Substitutions in an antibody Fv designed against a muconolactone isomerase domain-containing protein

The surface covered by the binder comprised a helix, neighbouring strands and short loops of a muconolactone isomerase domain-containing protein from a Myxococcales bacterium. All structures and binding effects described here were computed, and none was measured.

Target sequence: MRFLVISRQKPGLNDTQKQGLYQAVTAFHTNPGAVKVEADYALADRSGSYSVVDVPDRATLDAKMAAFAPFVTTEVLEVMPAAQG

Starting Fv: VH: DVQLQESGPSLVKPSQTLSLTCSVTGDSISSRHLSWIRKFPGNRLEYMGYVFYFGLTFYNPSLKSRISITRDTSKNQYYLDLNSVTTEDTATYYCANLFGFYWGQGTLVTVSA VL: DIVLTQSPATLSVTPGNSVSLSCRASQSVGDYLHWYQQKSHESPRLLIKATNQRASGIPSRFSGSGSGTDFTLSINSVETEDFGMYFCQQNFPSNPTFGGGTKLEIK

The two are predicted to dock like this:
């Protein structure tokens, strides 16, 4: 299943929260499991990102994204290649 | 293929600011985060810090307020500034993606009078 | 910071023999222990991620094992291209740190 994941950094993160975000990013990138990142775009103003991921199911994505929840807000939209739509 | 390339001066005088650029080509995924790592004479590696895709940074406490890591996502470039350098900052500097899974070529920076 | 202690500092081996390199962490890093090879005049190359997962393109003679605080990189039937420096790295739960390295050299 393909999802568009829209992430925005929460305002006002302190040093402890930054450490936690660093740890969440580290854990994801060193062991992403079944999440395959097909595209990843940072917003030009650095306020967030847009990612396209391929995963077995929504629950797998939610489990991997749970570690980011204290630091970012996310919106998840199921998507498909535009040539089919 | 992801390619990382460091650029900047090879010689810096004590008390000046060391400024390096990392250019990334081949994959926009690599712009999510970028690390700076240095290798001292004698083969000791030190993780200097990291910038995440929305500007959040994390610095090795040993570098305290001397370090700044920034980026320009439109140029796919990352920057390292290390101020108040001493001869002990002489090292080969690498930019790396995915916390060291992909490394640049490295650039030797010598700090001497 | 988590200290990674690699031993031995230098390991001399005749090609064709097998070796094991040790990495000890001052506190548990779970399975977030990675191994890198650095040959002369080259950048480090990832060999093993997450204790025992070979990186893409790494020969099967390289393997990793361990957990928590004690980790091993094994090289079966060392080839001449394998000589160089080997570093372990942890990147969770704290600041990333590297071990001091093991030099693998021809006997």
């Amino acid at each position: 299943m393909r999802f568009l994941v829209i992430s925005r950094q929460k305002p006002g993160l302190n040093d402890t929260q930054k450490q936690g975000l660093y740890q969440a990013v580290t854990a994801f990138h060193t062991n992403p499991g079944a999440v395959k990142v097909e595209a990843d775009y940072a917003l030009a103003d650095r306020s967030g990102s847009y990612s396209v991921v391929d995963v077995p199911d929504r629950a797998t994505l939610d489990a991997k994204m749970a570690a980011f929840a204290p630091f970012v807000t996310t919106e998840v939209l199921e998507v498909m290649p535009a040539a089919q739509g | 293929d992801v390619q990382l390339q460091e650029s900047g001066p090879s010689l810096v005088k004590p008390s000046q600011t060391l400024s390096l650029t990392c250019s990334v080509t081949g994959d926009s995924i690599s712009s999510r985060h970028l690390s700076w790592i240095r290798k001292f004479p004698g083969n000791r590696l030190e993780y200097m810090g990291y910038v995440f895709y929305f500007g959040l940074t994390f610095y090795n406490p040993s570098l305290k307020s001397r370090i700044s890591i920034t980026r320009d996502t439109s140029k796919n470039q990352y920057y390292l500034d290390l101020n108040s350098v001493t001869t002990e900052d002489t090292a080969t500097y690498y930019c790396a993606n995915l916390f060291g899974f992909y490394w640049g070529q490295g650039t030797l920076v010598t700090v001497s009078a | 910071d988590i200290v990674l202690t690699q031993s031995p500092a230098t390991l001399s081996v005749t090609p064709g023999n097998s070796v094991s390199l040790s990495c000890r962490a001052s506190q548990s890093v779970g399975d977030y222990l990675h191994w890198y090879q650095q040959k002369s005049h080259e950048s480090p190359r990832l060999l093993i991620k997450a204790t025992n997962q070979r990186a893409s393109g790494i020969p099967s003679r390289f393997s990793g094992s361990g957990s928590g605080t004690d980790f091993t990189l094994s090289i079966n039937s060392v080839e001449t291209e394998d000589f160089g420096m080997y570093f372990c790295q942890q990147n969770f739960p704290s600041n990333p740190t590297f071990g001091g390295g093991t030099k693998l050299e021809i006997k």

Binder residues carry the prefix H: (heavy chain) or L: (light chain), and target residues carry none. Numbering is sequential along each chain. Each trial was made from, and compared with, the best design so far.

In trial 1, H:R32→N was predicted to be tolerated, with no real gain. This CDR-H1 arginine had formed a salt bridge with D40 on a target strand. Asparagine instead hydrogen-bonded to the D40 backbone and lay against A42, suggesting that the charge pair was dispensable. The starting design was retained.

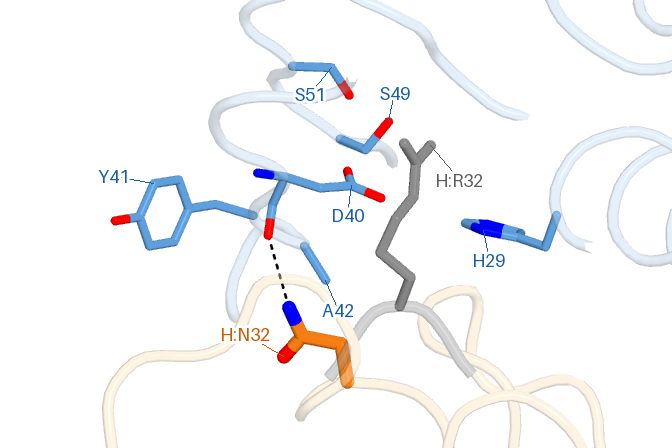
H:R32→N near D40 and A42, with the old side chain gray, the new one orange and target residues blue. Throughout, dashed lines are the polar contacts of just the one model drawn; the text goes by what most predictions agree on, which may be fewer bonds.

L:Y32→R, in trial 2, left predicted affinity essentially unchanged. The CDR-L1 tyrosine had rested on A27 and T30 of the helix, whereas arginine lay along T26 and hydrogen-bonded to Q23 and T26. Polar contacts apparently compensated for the ring, but the substitution was not adopted.

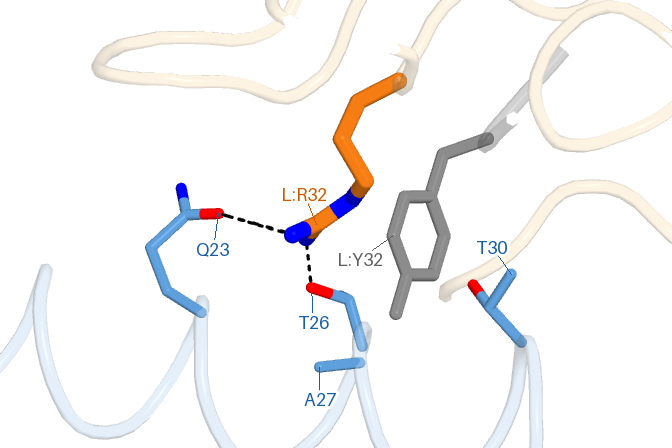
L:Y32→R beside Q23, T26, A27 and T30.

Trial 3 combined H:G55→T/L:Y32→Q, and predicted affinity decreased. The CDR-H2 glycine had grazed R46, and the tyrosine had covered A27 and T30. The variant could not be placed reliably, so the cause remained unclear.

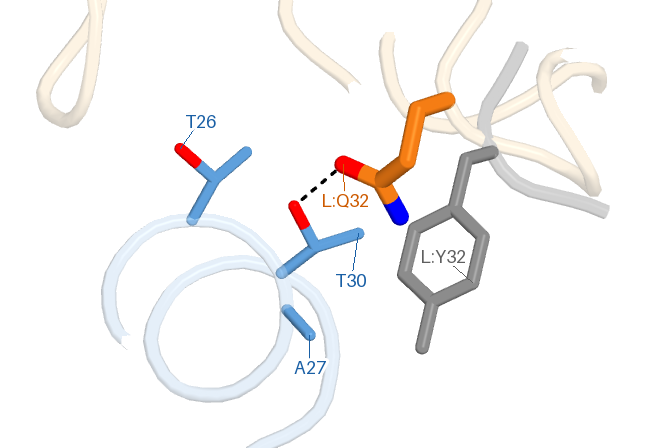
L:Y32→Q with T26, A27 and T30.

H:S28→G/H:F54→Y was predicted to be harmless in trial 4, but offered no advantage and was not kept. H:28 made no lasting contact with either residue in place. In CDR-H2, H:F54 had nestled among Q9, L21, S47, G48 and V72, while tyrosine only skimmed that region. The looser fit carried no evident cost.

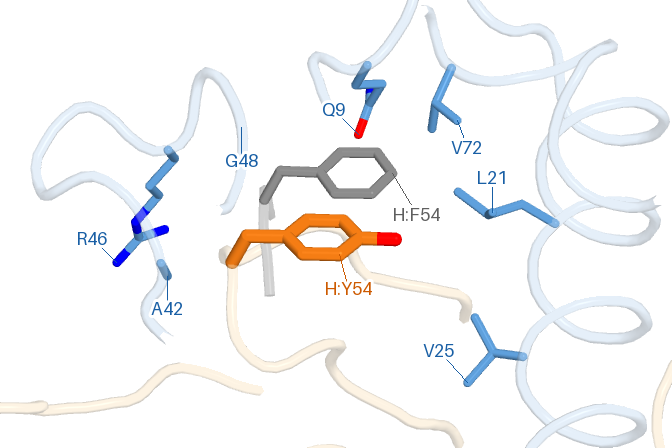
H:F54→Y among Q9, L21, G48 and V72.

In trial 5, L:N91→L/L:P96→I was predicted to be severely damaging. These CDR-L3 residues had lain against T26 and Y22, respectively, and no dependable binding arrangement emerged without them. Replacing a polar side chain and a rigid proline together may have disturbed the loop.

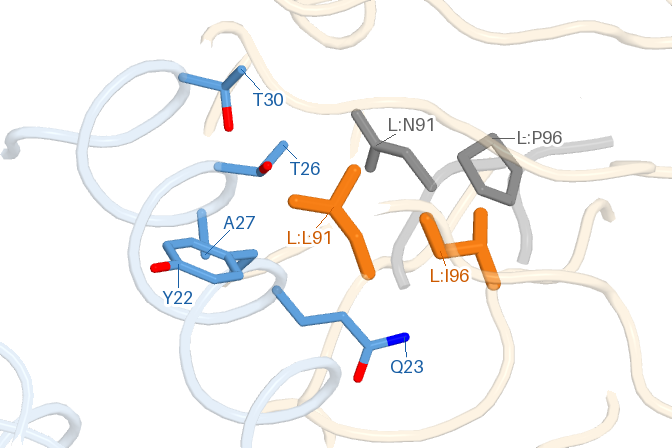
L:N91→L/L:P96→I near Y22, Q23 and T26.

Trial 6 introduced L:F92→N, which was predicted to be harmful. The phenylalanine had leaned against Q23, and the variant's position on the target was uncertain. A small amide probably could not replace the broad surface that the ring offered the glutamine.

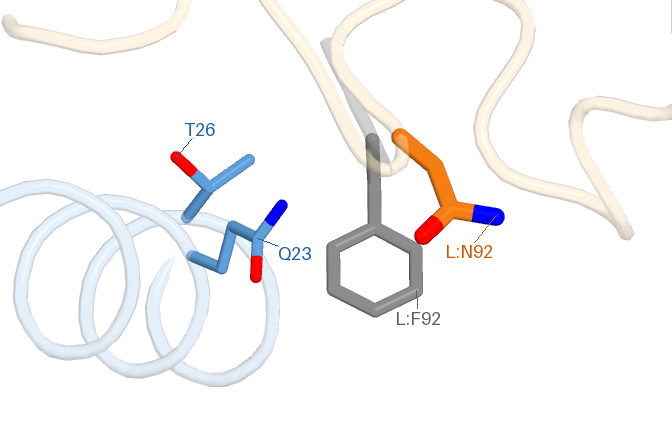
L:F92→N near Q23 and T26, with the variant superimposed on the earlier design's pose.

With L:P93→I in trial 7, predicted affinity increased. Proline had made a backbone hydrogen bond to Q23. Isoleucine made one to Y22, while L:F92 took up backbone bonding to Q23 and L:K49 bonded to the T30 backbone. Removing proline frees a backbone NH and relaxes the loop, which may have improved its fit along the helix. This became the best design so far.

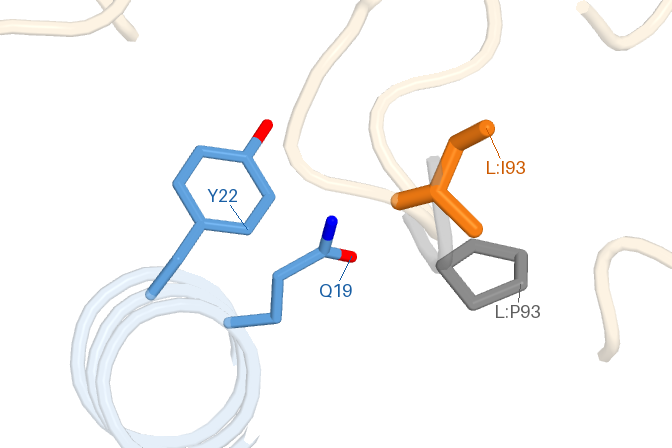
L:P93→I near Q19 and Y22, with the old binder superimposed on the new pose.

H:F52→S/H:F54→I, in trial 8, was predicted to be highly damaging. H:F52 had contacted Y22, and H:F54 had covered Q9, G48, S49 and V72. The variant had no well-defined placement. Removing both CDR-H2 rings probably sacrificed too much nonpolar surface, although their shares could not be separated.

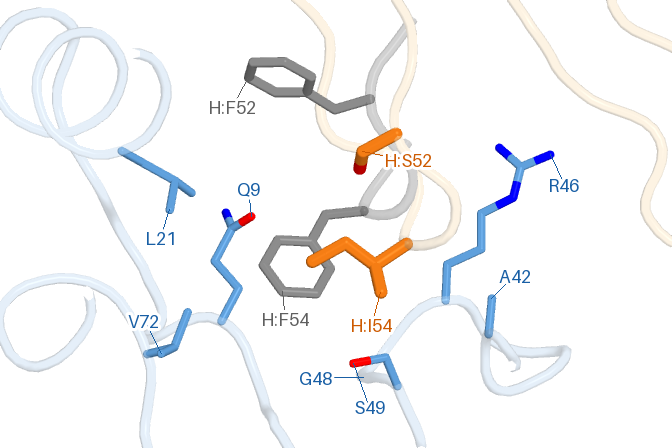
H:F52→S/H:F54→I with Q9, L21, G48, S49 and V72.

Trial 9 brought H:R32→L/H:H33→Y, and predicted affinity increased greatly. By this stage H:R32 had no persistent target contact, and leucine made none either. H:H33 had touched only H29, whereas tyrosine spanned V25 and H29 and hydrogen-bonded to the latter. H:G55 and H:L56 also engaged R46. Fuller coverage of the helix by the larger ring was a plausible explanation, but neither substitution was tested alone. Both were carried forward.

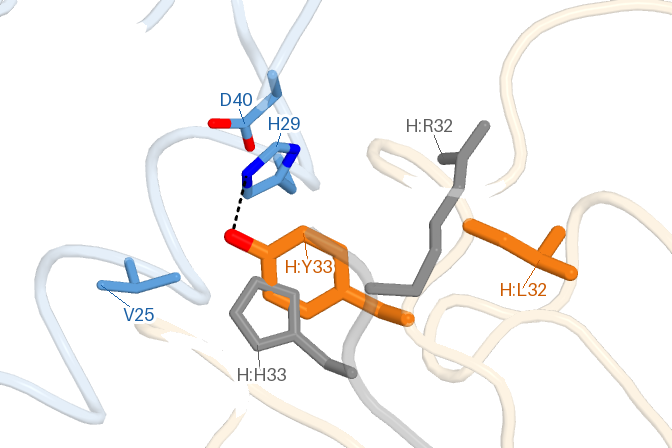
H:R32→L/H:H33→Y with V25, H29 and D40.

In trial 10, H:S31→Y/H:F99→K was predicted to be very harmful. H:31 stayed clear of the target before and after. The CDR-H3 phenylalanine had covered T26 and H29, but lysine reached only H29, and hydrogen bonds to R46 and Q23 disappeared elsewhere. A flexible, charged side chain probably suited this patch less well than a ring.

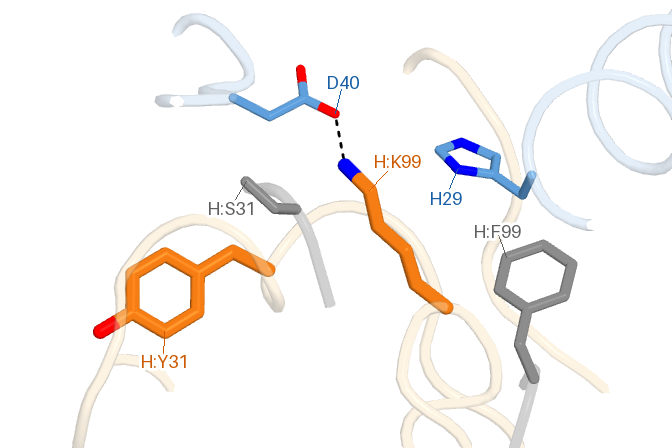
H:S31→Y/H:F99→K near H29 and D40, with the old binder overlaid on the new pose.

Predicted affinity decreased sharply with H:F52→I in trial 11. Phenylalanine had bridged Y22 and V25, whereas isoleucine merely brushed Y22, and the hydrogen bond from H:Y33 to H29 was lost. Because this substitution was made alone, it suggested that the position needed the reach and flat shape of a ring as well as hydrophobicity.

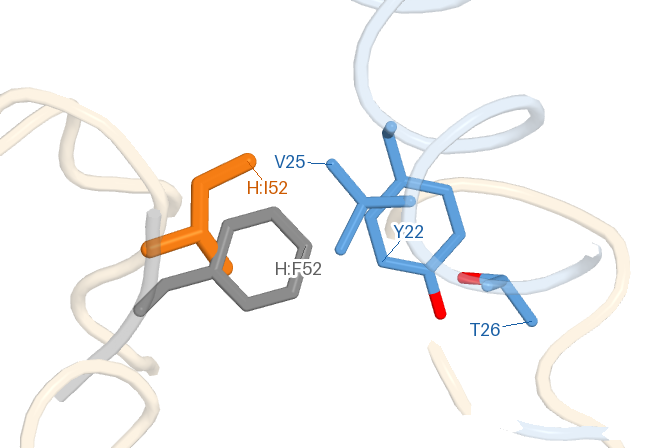
H:F52→I facing Y22, V25 and T26.

H:F54→L/L:S94→P was predicted to be advantageous in trial 12. Phenylalanine had spread across S7, R8, Q9, G48, S49 and V72. Leucine settled against R46 and G48 and made a backbone hydrogen bond to R46. In CDR-L3, proline preserved the contact of serine with Y22. Closer engagement of the R46 loop or a stiffer CDR-L3 could explain the gain, which came despite loss of the hydrogen bond between H:Y33 and H29. The pair entered the best design so far.

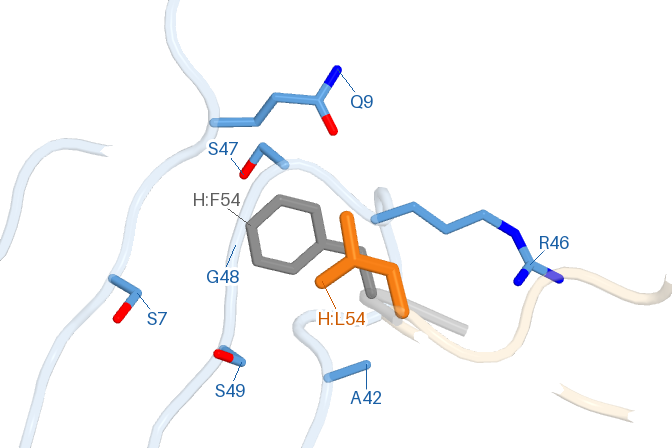
H:F54→L among S7, Q9, R46, G48 and S49.

For H:S28→L/H:F52→R in trial 13, predicted affinity decreased substantially. H:28 lost a marginal contact with E38. At H:52, arginine abandoned Y22 and V25 for a salt bridge with D40. The binder shifted, and H:Y53 left L21 and V25. The charge pair apparently could not make up for the lost nonpolar contacts.

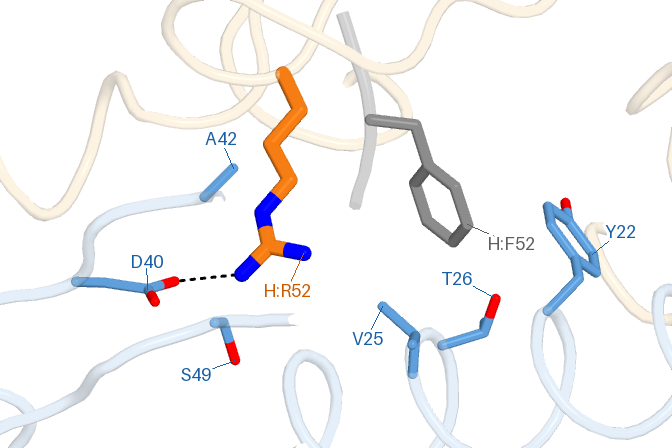
H:F52→R with Y22, V25 and D40.

Trial 14 tested H:L32→E/L:F92→L, which was predicted to be strongly damaging. Glutamate grazed A42, where leucine had made no stable contact. L:L92 retained the backbone bond to Q23 but lost the ring's contact with it, and H:54 and H:55 lost their bonds to R46. Removal of the ring, consistent with trial 6, or an acid placed near D40 could have been responsible.

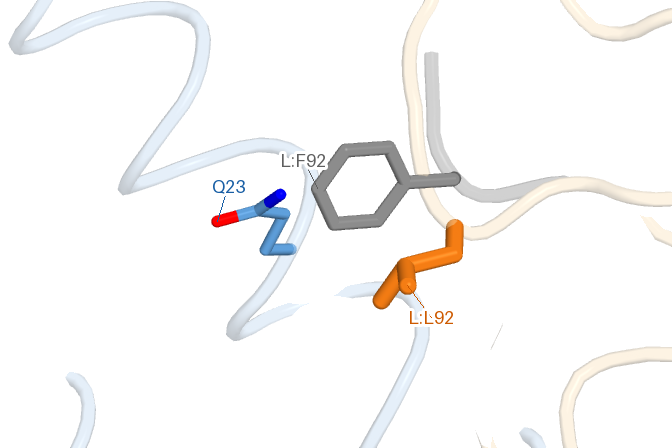
L:F92→L beside Q23.

In trial 15, H:Y53→N/H:L54→S caused a large decrease in predicted affinity. Tyrosine had covered L21 and V25, whereas asparagine hydrogen-bonded to D40. Serine kept only a faint contact with A42 and R46, without the backbone bond that leucine had made, and the binder moved. Small polar residues seemed a poor match for the nonpolar surface here.

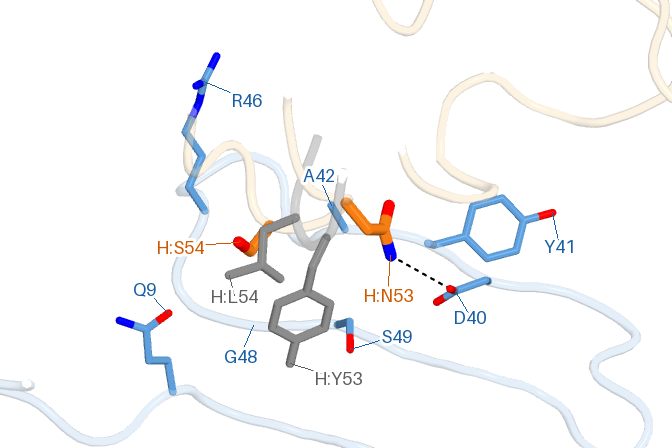
H:Y53→N/H:L54→S near D40, A42, R46 and G48.

H:Y33→L/L:Y32→T, in trial 16, was predicted to be markedly harmful. Leucine retained H29 but lost V25. L:Y32 had lain across Q23, T26 and A27 and bonded to the Q23 backbone, while threonine had no consistent contact. Both replacements were probably too short to cover the helix, though neither was isolated.

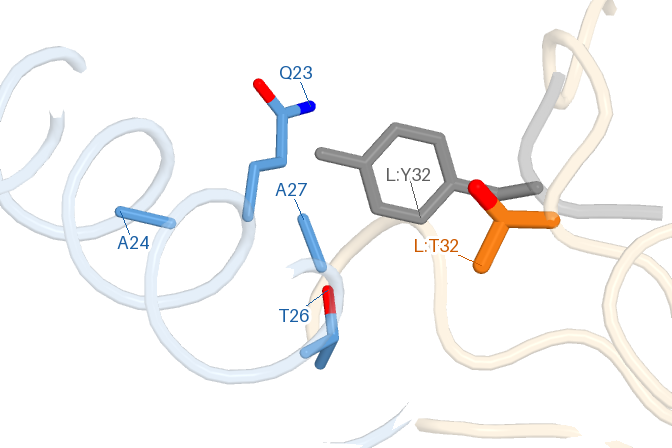
L:Y32→T with Q23, T26 and A27.

The best design overall came from trial 12 and carried H:R32→L/H:H33→Y/H:F54→L/L:P93→I/L:S94→P. Its predicted affinity was far above that of the starting design, and its interface was modelled with confidence.

Final Fv: VH: DVQLQESGPSLVKPSQTLSLTCSVTGDSISSLYLSWIRKFPGNRLEYMGYVFYLGLTFYNPSLKSRISITRDTSKNQYYLDLNSVTTEDTATYYCANLFGFYWGQGTLVTVSA VL: DIVLTQSPATLSVTPGNSVSLSCRASQSVGDYLHWYQQKSHESPRLLIKATNQRASGIPSRFSGSGSGTDFTLSINSVETEDFGMYFCQQNFIPNPTFGGGTKLEIK

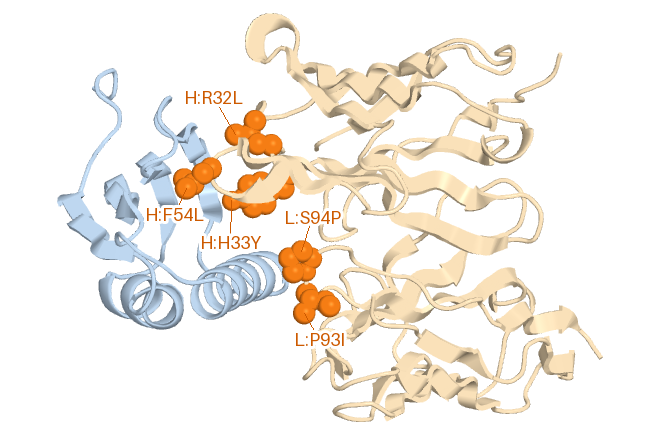
The final complex, with the target pale blue, the binder pale orange and side chains differing from the start shown as orange spheres.

Taken together, the predictions favored aromatic coverage of the helix: H:F52 on Y22 and V25, H:Y53 on L21 and V25, H:Y33 on V25 and H29, H:F99 on T26 and H29, and L:F92 on Q23. Single substitutions supported this only at H:52 and L:92, and the rest was inferred from pairs. L:32 appeared to need a long side chain, with tyrosine or arginine both serving. Backbone hydrogen bonds complemented the rings, linking L:N91, L:F92 and L:I93 to Y22 and Q23, and H:L54 and H:G55 to R46. Isoleucine was preferred to proline at L:93, and leucine at H:54 was favored together with proline at L:94. The predictions argued against shrinking the rings on the helix, replacing L:N91 and L:P96 together, or giving up nonpolar contacts to reach D40.